# A minibinder for an exposed helix on a Bacillota acyltransferase

This site on an acyltransferase from Bacillota sets two kinds of chemistry side by side. A helix exposes methionine, isoleucine and phenylalanine side chains, while neighboring loops carry arginine, lysine and neutral polar groups. A binder has to shield the oily surface from water without stranding the polar groups beside it.

Target sequence: MIMIDKINFFFSRNGFTRGKILKKKKYLKFCGDNVFFQPRKIPSDAKLVSLGNNVVIASQVVFINHDVMHHVFNNIEKHSTSYHMGKIEIGDNVFIGANTILFPNIKISDNVIIAAGSHVYKDINQSGVYAGIPLKKIKEFEKVFEVRKKEHSMNKDLSREEIIKQIWKS

Starting 64-residue minibinder: HHLDLTPEEQAVALAKVRAYARRDPDDDTEDVVEMKRILRRYEANKSADGLRRFNREMVELITN

Backbone model:
């Protein structure tokens, strides 16, 4: 039953559990494997959303697939416009940072990292790390990956408290 | 719009909410706090009207 599924989705504490629900129940146009979905609500226009494999959607990411601008335009010229909907397509190995707003009619290529608080109005056709206003590529995807692998190597045997101490030494 | 649950669906939904309410309360989010308030209100008045209120408020929480 859809209400029971919404209760389980909303109150899950694990983003991978939400990703599995999205895939298994086929709420999205497409949902790949290893999706980590932190928002607690299934997107309202879920059938207009496609997520590839290994996608992280962080907290409070908003999917805007439609608008009601026709209410404005139809008061300027009666019966002239209608409801607009657009799809949002996300490729493989993508991280969407917390509080990002995704606008309709966009495609995000594979191997993309979007910084927290971003507004994505346009397609992202190249791999990389994107941030700023306006949104721009600031680093290569592989560069961040290599840095984070090195950090893991250096820290793998340290406690959280030890890592915190090391961070503050610099 | 009302969501009318079968008796079986209602029992499952209530059991799920009760189970989530018993989880470790450390760092309960605002949503979990509100869910617990909704549940406490129903537990205090287990009438047919109380159950309809529970369902309405829970739907508002999880869909709004």
């Amino acid at each position: 039953m859809i209400m029971i599924d919404k209760i389980n989705f909303f109150f899950s504490r694990n983003g991978f559990t939400r990703g599995k629900i999205l895939k298994k129940k086929k709420y999205l146009k497409f949902c790949g494997d290893n999706v980590f979905f932190q928002p607690r609500k299934i997107p309202s226009d879920a059938k207009l959303v496609s997520l590839g494999n290994n996608v992280v959607i962080a907290s409070q990411v908003v999917f805007i697939n439609h608008d009601v601008m026709h209410h404005v335009f139809n008061n300027i010229e009666k019966h002239s416009t209608s409801y607009h909907m657009g799809k949002i397509e996300i490729g493989d190995n993508v991280f969407i940072g917390a509080n990002t707003i995704l606008f309709p009619n966009i495609k995000i290529s594979d191997n993309v990292i979007i910084a927290a608080g971003s507004h994505v109005y346009k397609d992202i056709n190249q791999s990389g790390v994107y941030a700023g206003i306006p949104l721009k590529k600031i680093k290569e995807f592989e560069k961040v990956f290599e840095v984070r692998k090195k950090e893991h190597s250096m820290n793998k045997d340290l406690s959280r408290e030890e890592i915190i101490k090391q961070i503050w030494k610099s | 719009h009302h969501l009318d649950l079968t008796p079986e669906e209602q029992a499952v939904a209530l059991a799920k909410v009760r189970a989530y309410a018993r989880r470790d309360p450390d760092d309960d989010t605002e949503d979990v706090v509100e869910m617990k308030r909704i549940l406490r209100r129903y537990e205090a008045n287990k009438s047919a009207d109380g159950l309809r209120r529970f369902n309405r408020e829970m739907v508002e929480l999880i869909t709004n």

All structures here are modeled, and every statement about binding is a prediction drawn from those models, not a measurement. Each step makes one replacement in the template, meaning the best design so far, and is compared with it. Target residues are always marked as such; all others belong to the binder.

## Helices 1 and 2 around the target's phenylalanines

Step 1 puts glutamine in place of Arg23, and predicted affinity is essentially unchanged. The arginine, on helix 1, hydrogen-bonds to the backbone of target Phe11 but lies against the like charge of target Arg13. Glutamine makes no lasting contact, and the binder shifts. Losing a bond and relieving a repulsion may cancel out. The template keeps Arg23.

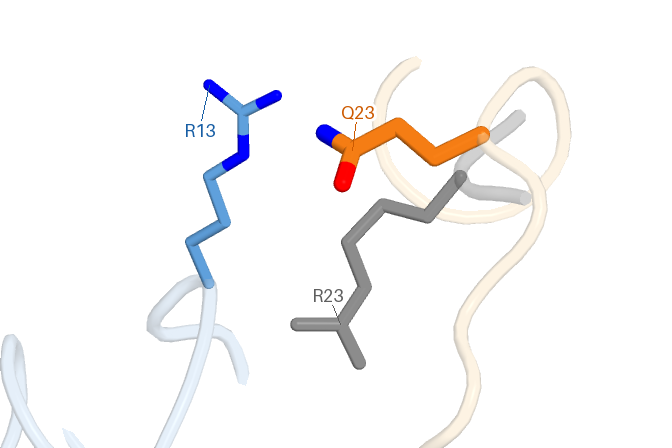
Glutamine (orange, the new side chain) in place of Arg23 (gray, the old), with target Arg13 in blue and the old binder laid onto the new pose. Only one of the repeated predictions is pictured each time, with dashes for its possible hydrogen bonds; the text goes by what most predictions agree on, which may be fewer bonds.

In step 2, arginine in place of Asp31 is expected to hurt. The aspartate, on helix 2, rests against target Phe10, whereas the variant cannot be placed reliably. A positive charge may be unwelcome so near target Arg40.

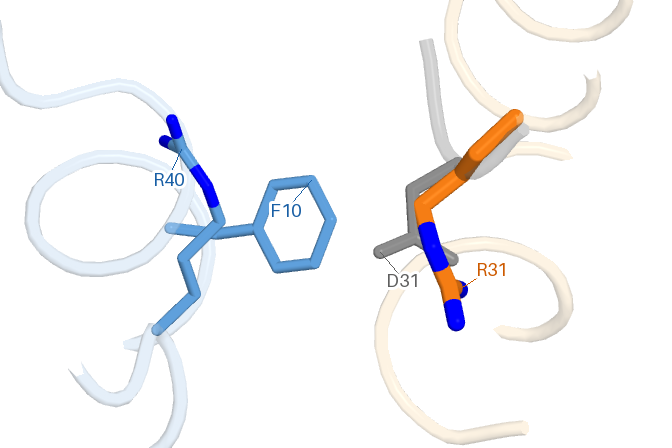
Arginine in place of Asp31, with target Phe10 and Arg40.

Alanine in place of Lys16, step 3, has a neutral predicted effect. Lysine touches target Asn8; alanine meets target Phe11 in a shifted pose, where Glu9 gains target Met3 and Ile7 but Tyr20 loses its hydrogen bond to target Asn8. The long side chain appears dispensable, though the template retains it.

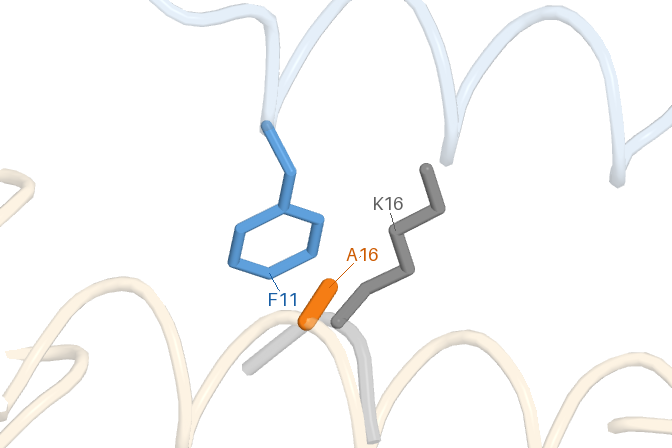
Alanine in place of Lys16, with target Phe11 and the old binder laid onto the new pose.

With tyrosine in place of Val17 in step 4, predicted affinity decreases. Valine sits on helix 1 against target Ile7, and with tyrosine no dependable arrangement emerges. The ring is plausibly too large for the space between the helices.

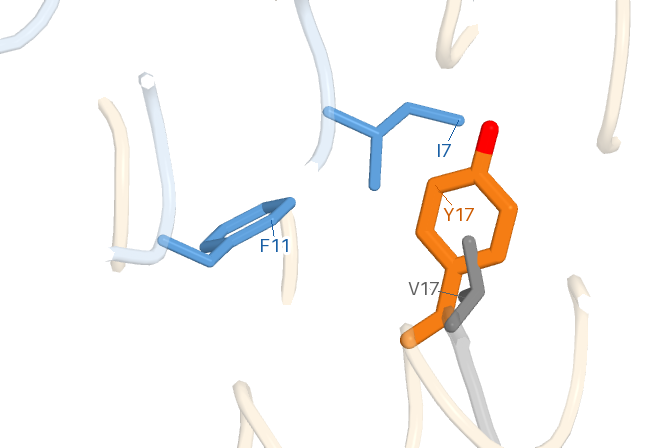
Tyrosine in place of Val17, with target Ile7 and Phe11.

## Helix 3 along the target helix

Step 5 tries alanine in place of Ile62, and the predicted effect is negative. Isoleucine spans target Lys6, Ile7 and Phe10, while the alanine variant has no well-defined position. A lone methyl group probably cannot fill the space among those side chains.

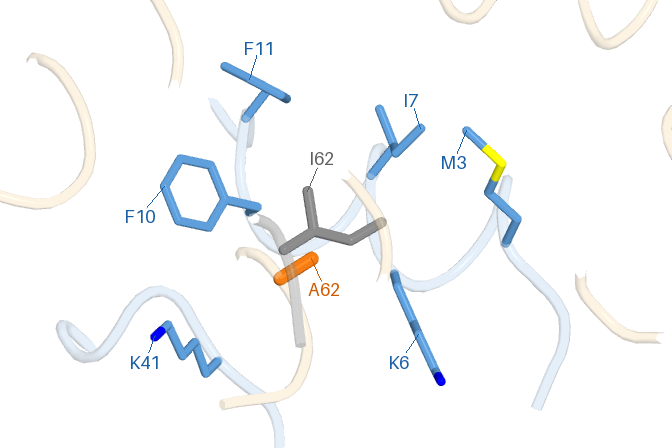
Alanine in place of Ile62, with target Met3, Lys6, Ile7, Phe10, Phe11 and Lys41.

Methionine in place of Leu61 leaves predicted affinity about level in step 6. Both nonpolar side chains lie against target Phe10. The binder shifts and residue 61 gains a backbone hydrogen bond to target Lys41, but helix 1 trades some contacts for others. The starting design remains the template.

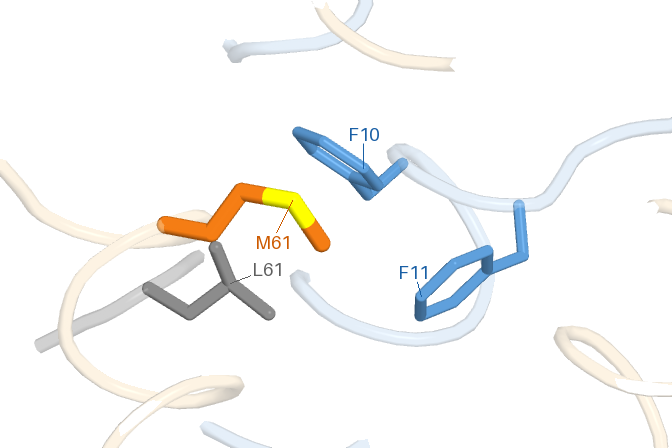
Methionine in place of Leu61, with target Phe10 and Phe11.

## The loop facing target Arg40

In step 7, with glutamate in place of Thr29, predicted affinity increases. Threonine only grazes target Arg40, whereas the longer, negatively charged glutamate forms a salt bridge with it. The binder also shifts: Lys16 and Val17 meet target Phe11, and Tyr20 gives up target Ile7 and its hydrogen bond to target Asn8. Similar shifts accompany earlier neutral steps, so charge pairing is the likelier cause. Glu29 joins the template.

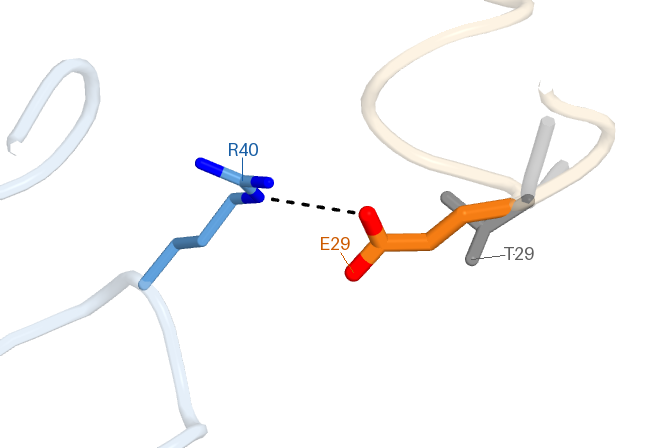
Glutamate in place of Thr29, with target Arg40 and the old binder laid onto the new pose.

## Helices 1 and 2 and the amino terminus

Arginine in place of Glu9, step 8, is expected to hurt. From helix 1, glutamate lies across target Met3, Ile4 and Ile7; arginine keeps only the contact with target Ile4. Lys16 and Val17 leave target Phe11, and Tyr20 loses a hydrogen bond to target Arg40. New contacts elsewhere on helix 1 apparently do not compensate. A charged residue can contribute through its carbon atoms, as Glu9 seems to.

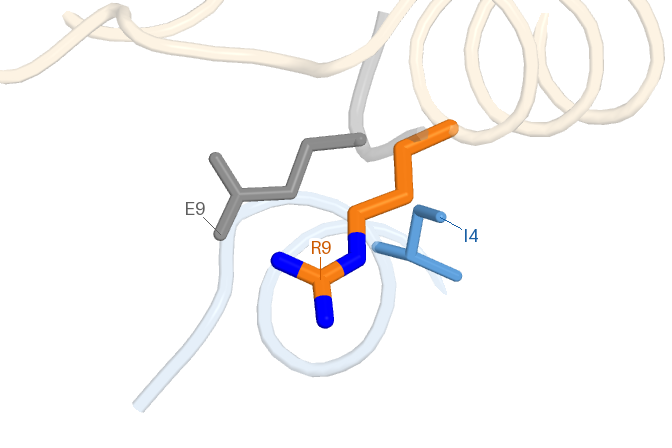
Arginine in place of Glu9, with target Ile4 and the old binder laid onto the new pose.

Step 9 puts valine in place of Asp31, with no appreciable change in predicted affinity. Either residue touches target Phe10. The acid therefore seems optional, which suggests that the trouble in step 2 is arginine's charge or length. Asp31 stays.

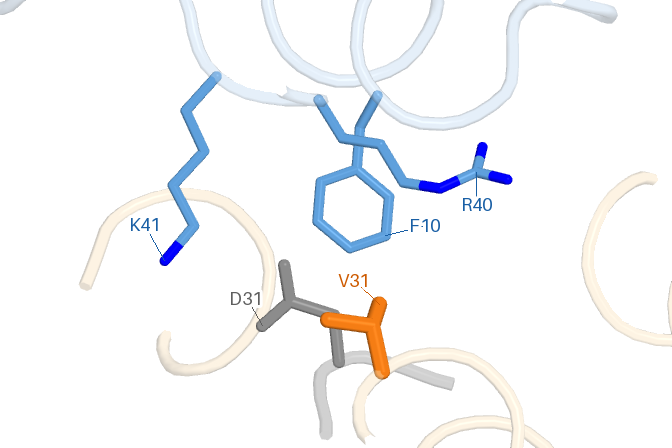
Valine in place of Asp31, with target Phe10, Arg40 and Lys41.

Serine in place of Val17 is expected to help in step 10. Serine preserves valine's contact with target Phe11, and Met35 now reaches target Phe10. Taken with the tyrosine result, this suggests that a small residue here lets the surrounding side chains settle around the rings. Ser17 is carried forward.

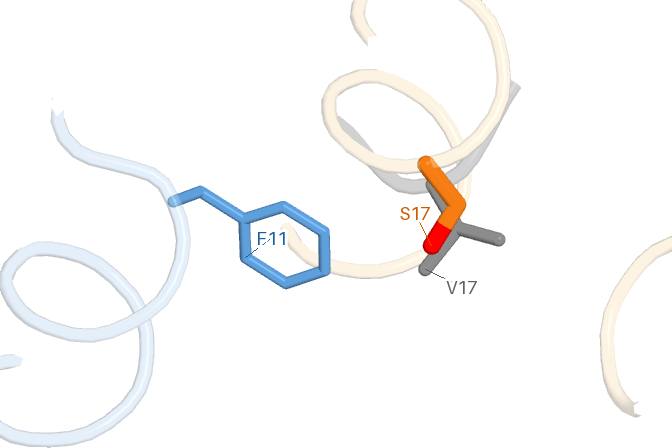
Serine in place of Val17, with target Phe11.

For isoleucine in place of His1, step 11, the predicted effect is negligible. Neither residue stays in contact with the target, so the added nonpolar surface at the chain's tip has nothing to cover. The template is unchanged.

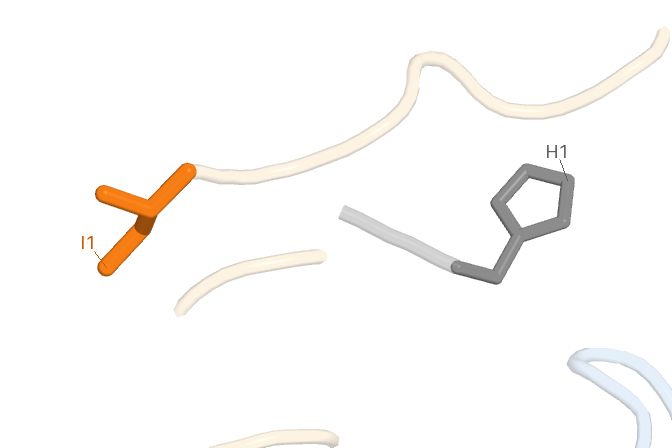
Isoleucine in place of His1, with the old binder laid onto the new pose and no target residue near enough to draw.

## Helices 2 and 3 and their adjoining loops

Step 12 puts isoleucine in place of Leu61, and predicted affinity decreases sharply. Both isomers touch target Phe10 and make a backbone hydrogen bond to target Lys41, so the contacts do not explain the drop. Branching next to the backbone may fit this end of helix 3 poorly.

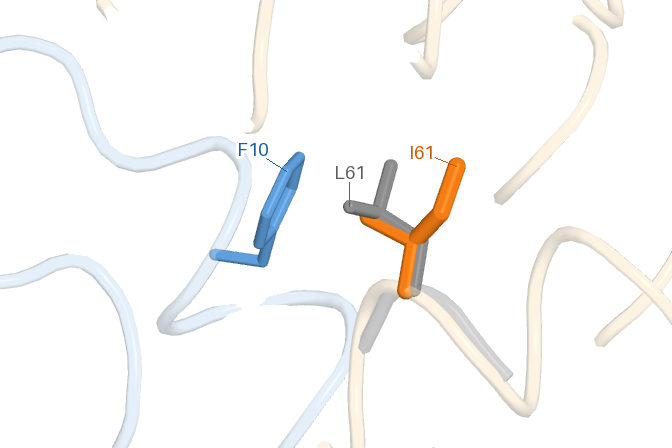
Isoleucine in place of Leu61, with target Phe10.

Proline in place of Glu30 has a positive predicted effect in step 13. Glutamate hydrogen-bonds to target Gln60, while proline simply rests against it, and Leu61 loses its backbone bond to target Lys41. Proline often suits the first turn of a helix, so it may steady the start of helix 2 beside Glu29. The template takes Pro30.

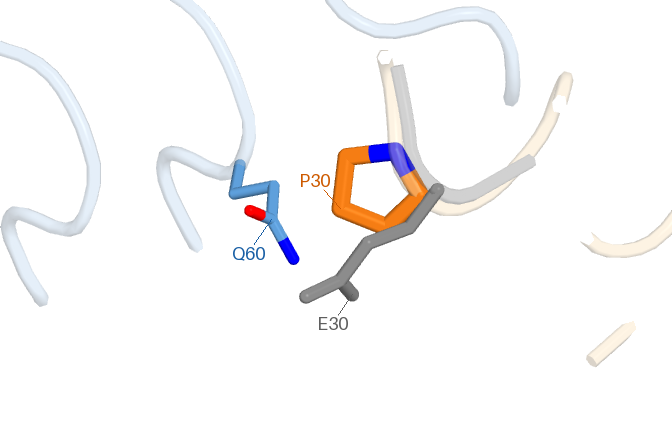
Proline in place of Glu30, with target Gln60.

In step 14, glutamine in place of Met35 is expected to hurt badly. Both reach from helix 2 to target Phe10 and Phe11, and the variant even adds contacts through Tyr20 and Arg23. The likely cost is chemical: an amide pressed against aromatic rings gives up water without finding good hydrogen-bond partners, whereas methionine's thioether suits such surroundings.

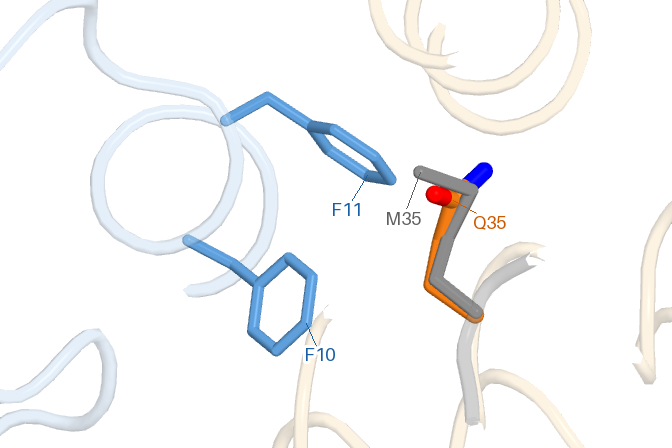
Glutamine in place of Met35, with target Phe10 and Phe11.

Step 15 again puts methionine in place of Leu61, and predicted affinity decreases. Contact with target Phe10 persists and the backbone bond to target Lys41 returns, which leaves the loss unexplained. The same replacement is neutral in step 6, before Glu29, Ser17 and Pro30 are present, so its effect seems to depend on the rest of the binder. Leu61 stays.

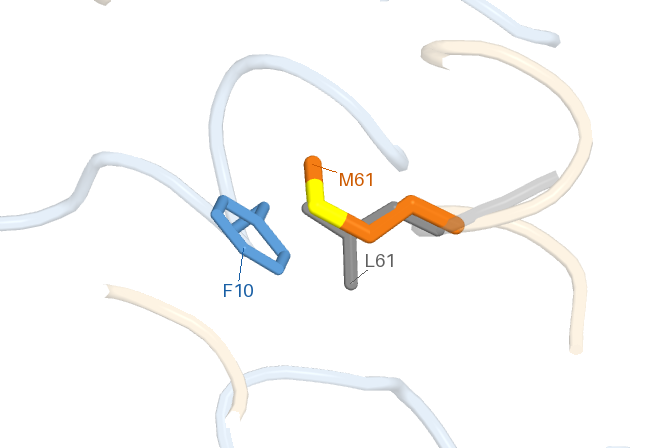
Methionine in place of Leu61, with target Phe10.

With aspartate in place of Glu29, step 16, predicted affinity holds roughly steady. The shorter acid loses the salt bridge and only brushes target Arg40, Ser59 and Gln60. Negative charge near the target's arginine may thus matter more than a particular bridge geometry. The template keeps glutamate.

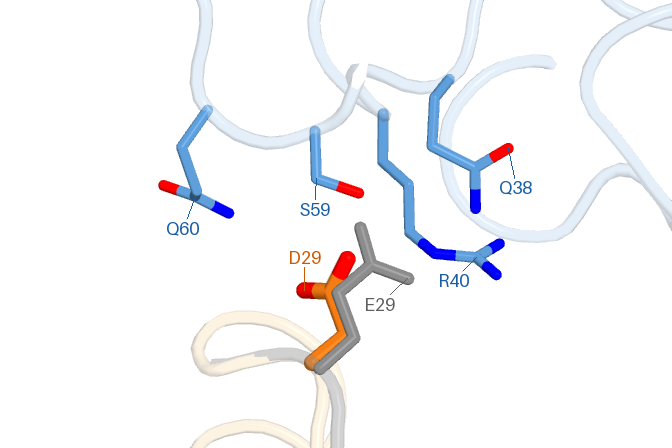
Aspartate in place of Glu29, with target Gln38, Arg40, Ser59 and Gln60.

Glutamate in place of Ile62 has a strongly negative predicted effect in step 17. Where isoleucine fits among target Lys6, Ile7 and Phe10, glutamate leaves the binder without a trustworthy placement. Despite the target's nearby lysines, burying a carboxylate here is probably costly. Like the alanine result, this points to a need for nonpolar bulk.

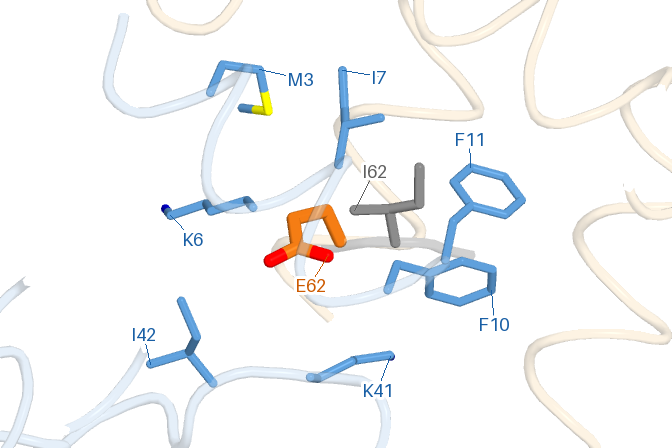
Glutamate in place of Ile62, with target Met3, Lys6, Ile7, Phe10, Phe11, Lys41 and Ile42.

Step 18 tries tryptophan in place of Met35, and predicted affinity decreases steeply. Tryptophan still touches target Phe10 and Phe11, and Lys16 and Leu61 gain contacts, so lost contact is not the explanation. The rigid indole may be too bulky for a space to which flexible methionine can adapt. Met35 remains.

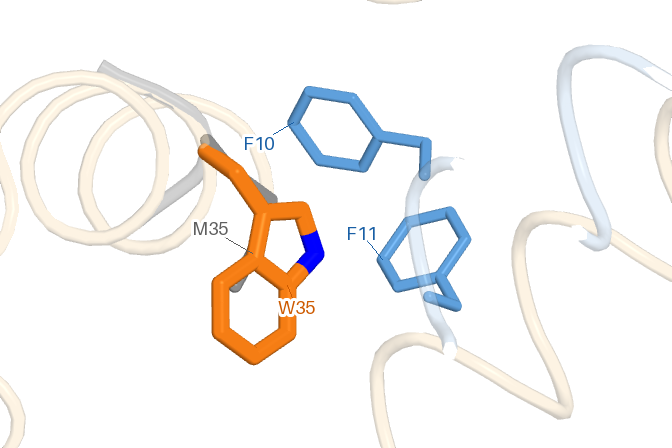
Tryptophan in place of Met35, with target Phe10 and Phe11.

In step 19, aspartate in place of Asn64 is expected to help. Asparagine, at the carboxyl terminus, hardly reaches target Lys41. Aspartate settles against target Pro43 and Ser44, hydrogen-bonding to both the backbone and side chain of that serine. Ile62 gains target Met3, while Glu9 leaves target Ile4 and Asp31 loses a salt bridge to target Lys41. A carboxylate is a strong hydrogen-bond acceptor and plausibly pins down a loose chain end. Asp64 is kept.

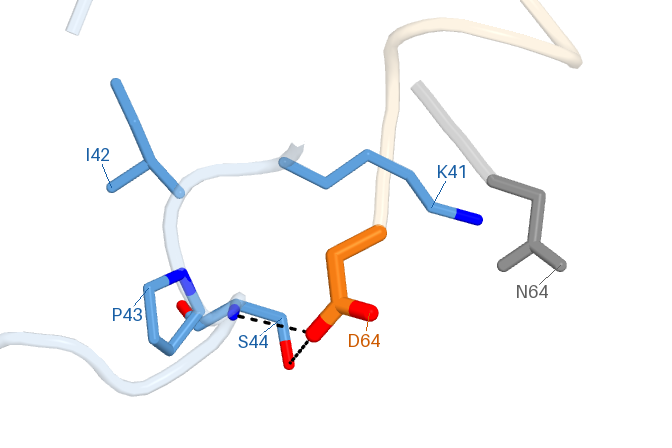
Aspartate in place of Asn64, with target Lys41, Ile42, Pro43 and Ser44.

## The interface as a whole

The best design of the series combines Ser17, Glu29, Pro30 and Asp64. Its interface is modeled with confidence, and its predicted affinity is far higher than that of the start.

Its sequence: HHLDLTPEEQAVALAKSRAYARRDPDDDEPDVVEMKRILRRYEANKSADGLRRFNREMVELITD

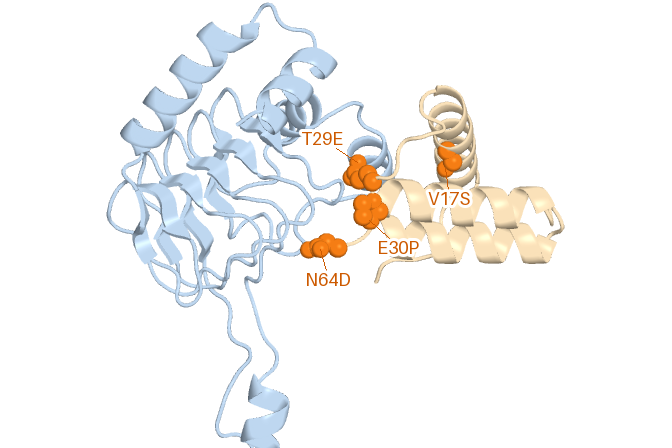
The whole complex, with the target pale blue, the binder pale orange and the side chains that differ from the start as orange spheres.

The predictions favor a closely fitted nonpolar core over the target helix. Ile62 covers target Met3, Lys6, Ile7 and Phe10, and needs hydrophobic bulk. Met35 lies against both target Phe10 and Phe11, where a flexible nonpolar chain does best, and leucine is the preferred shape at position 61. On helix 1, the models favor a small residue at position 17, facing target Phe11, and glutamate over arginine at position 9.

Around that core, they favor an acid at position 29 near target Arg40, which Tyr20 also hydrogen-bonds, proline at position 30, and aspartate at position 64 to engage target Ser44. Positions 1, 16 and 23 tolerate the replacements tried, and position 31 accepts valine.

The predictions argue against alanine or an acid at 62, an amide or a large ring at 35, isoleucine or methionine at 61, tyrosine at 17, and arginine at 9 or 31. In the core, merely keeping a contact is not enough: the side chain's size, shape and polarity appear to decide whether it is expected to help.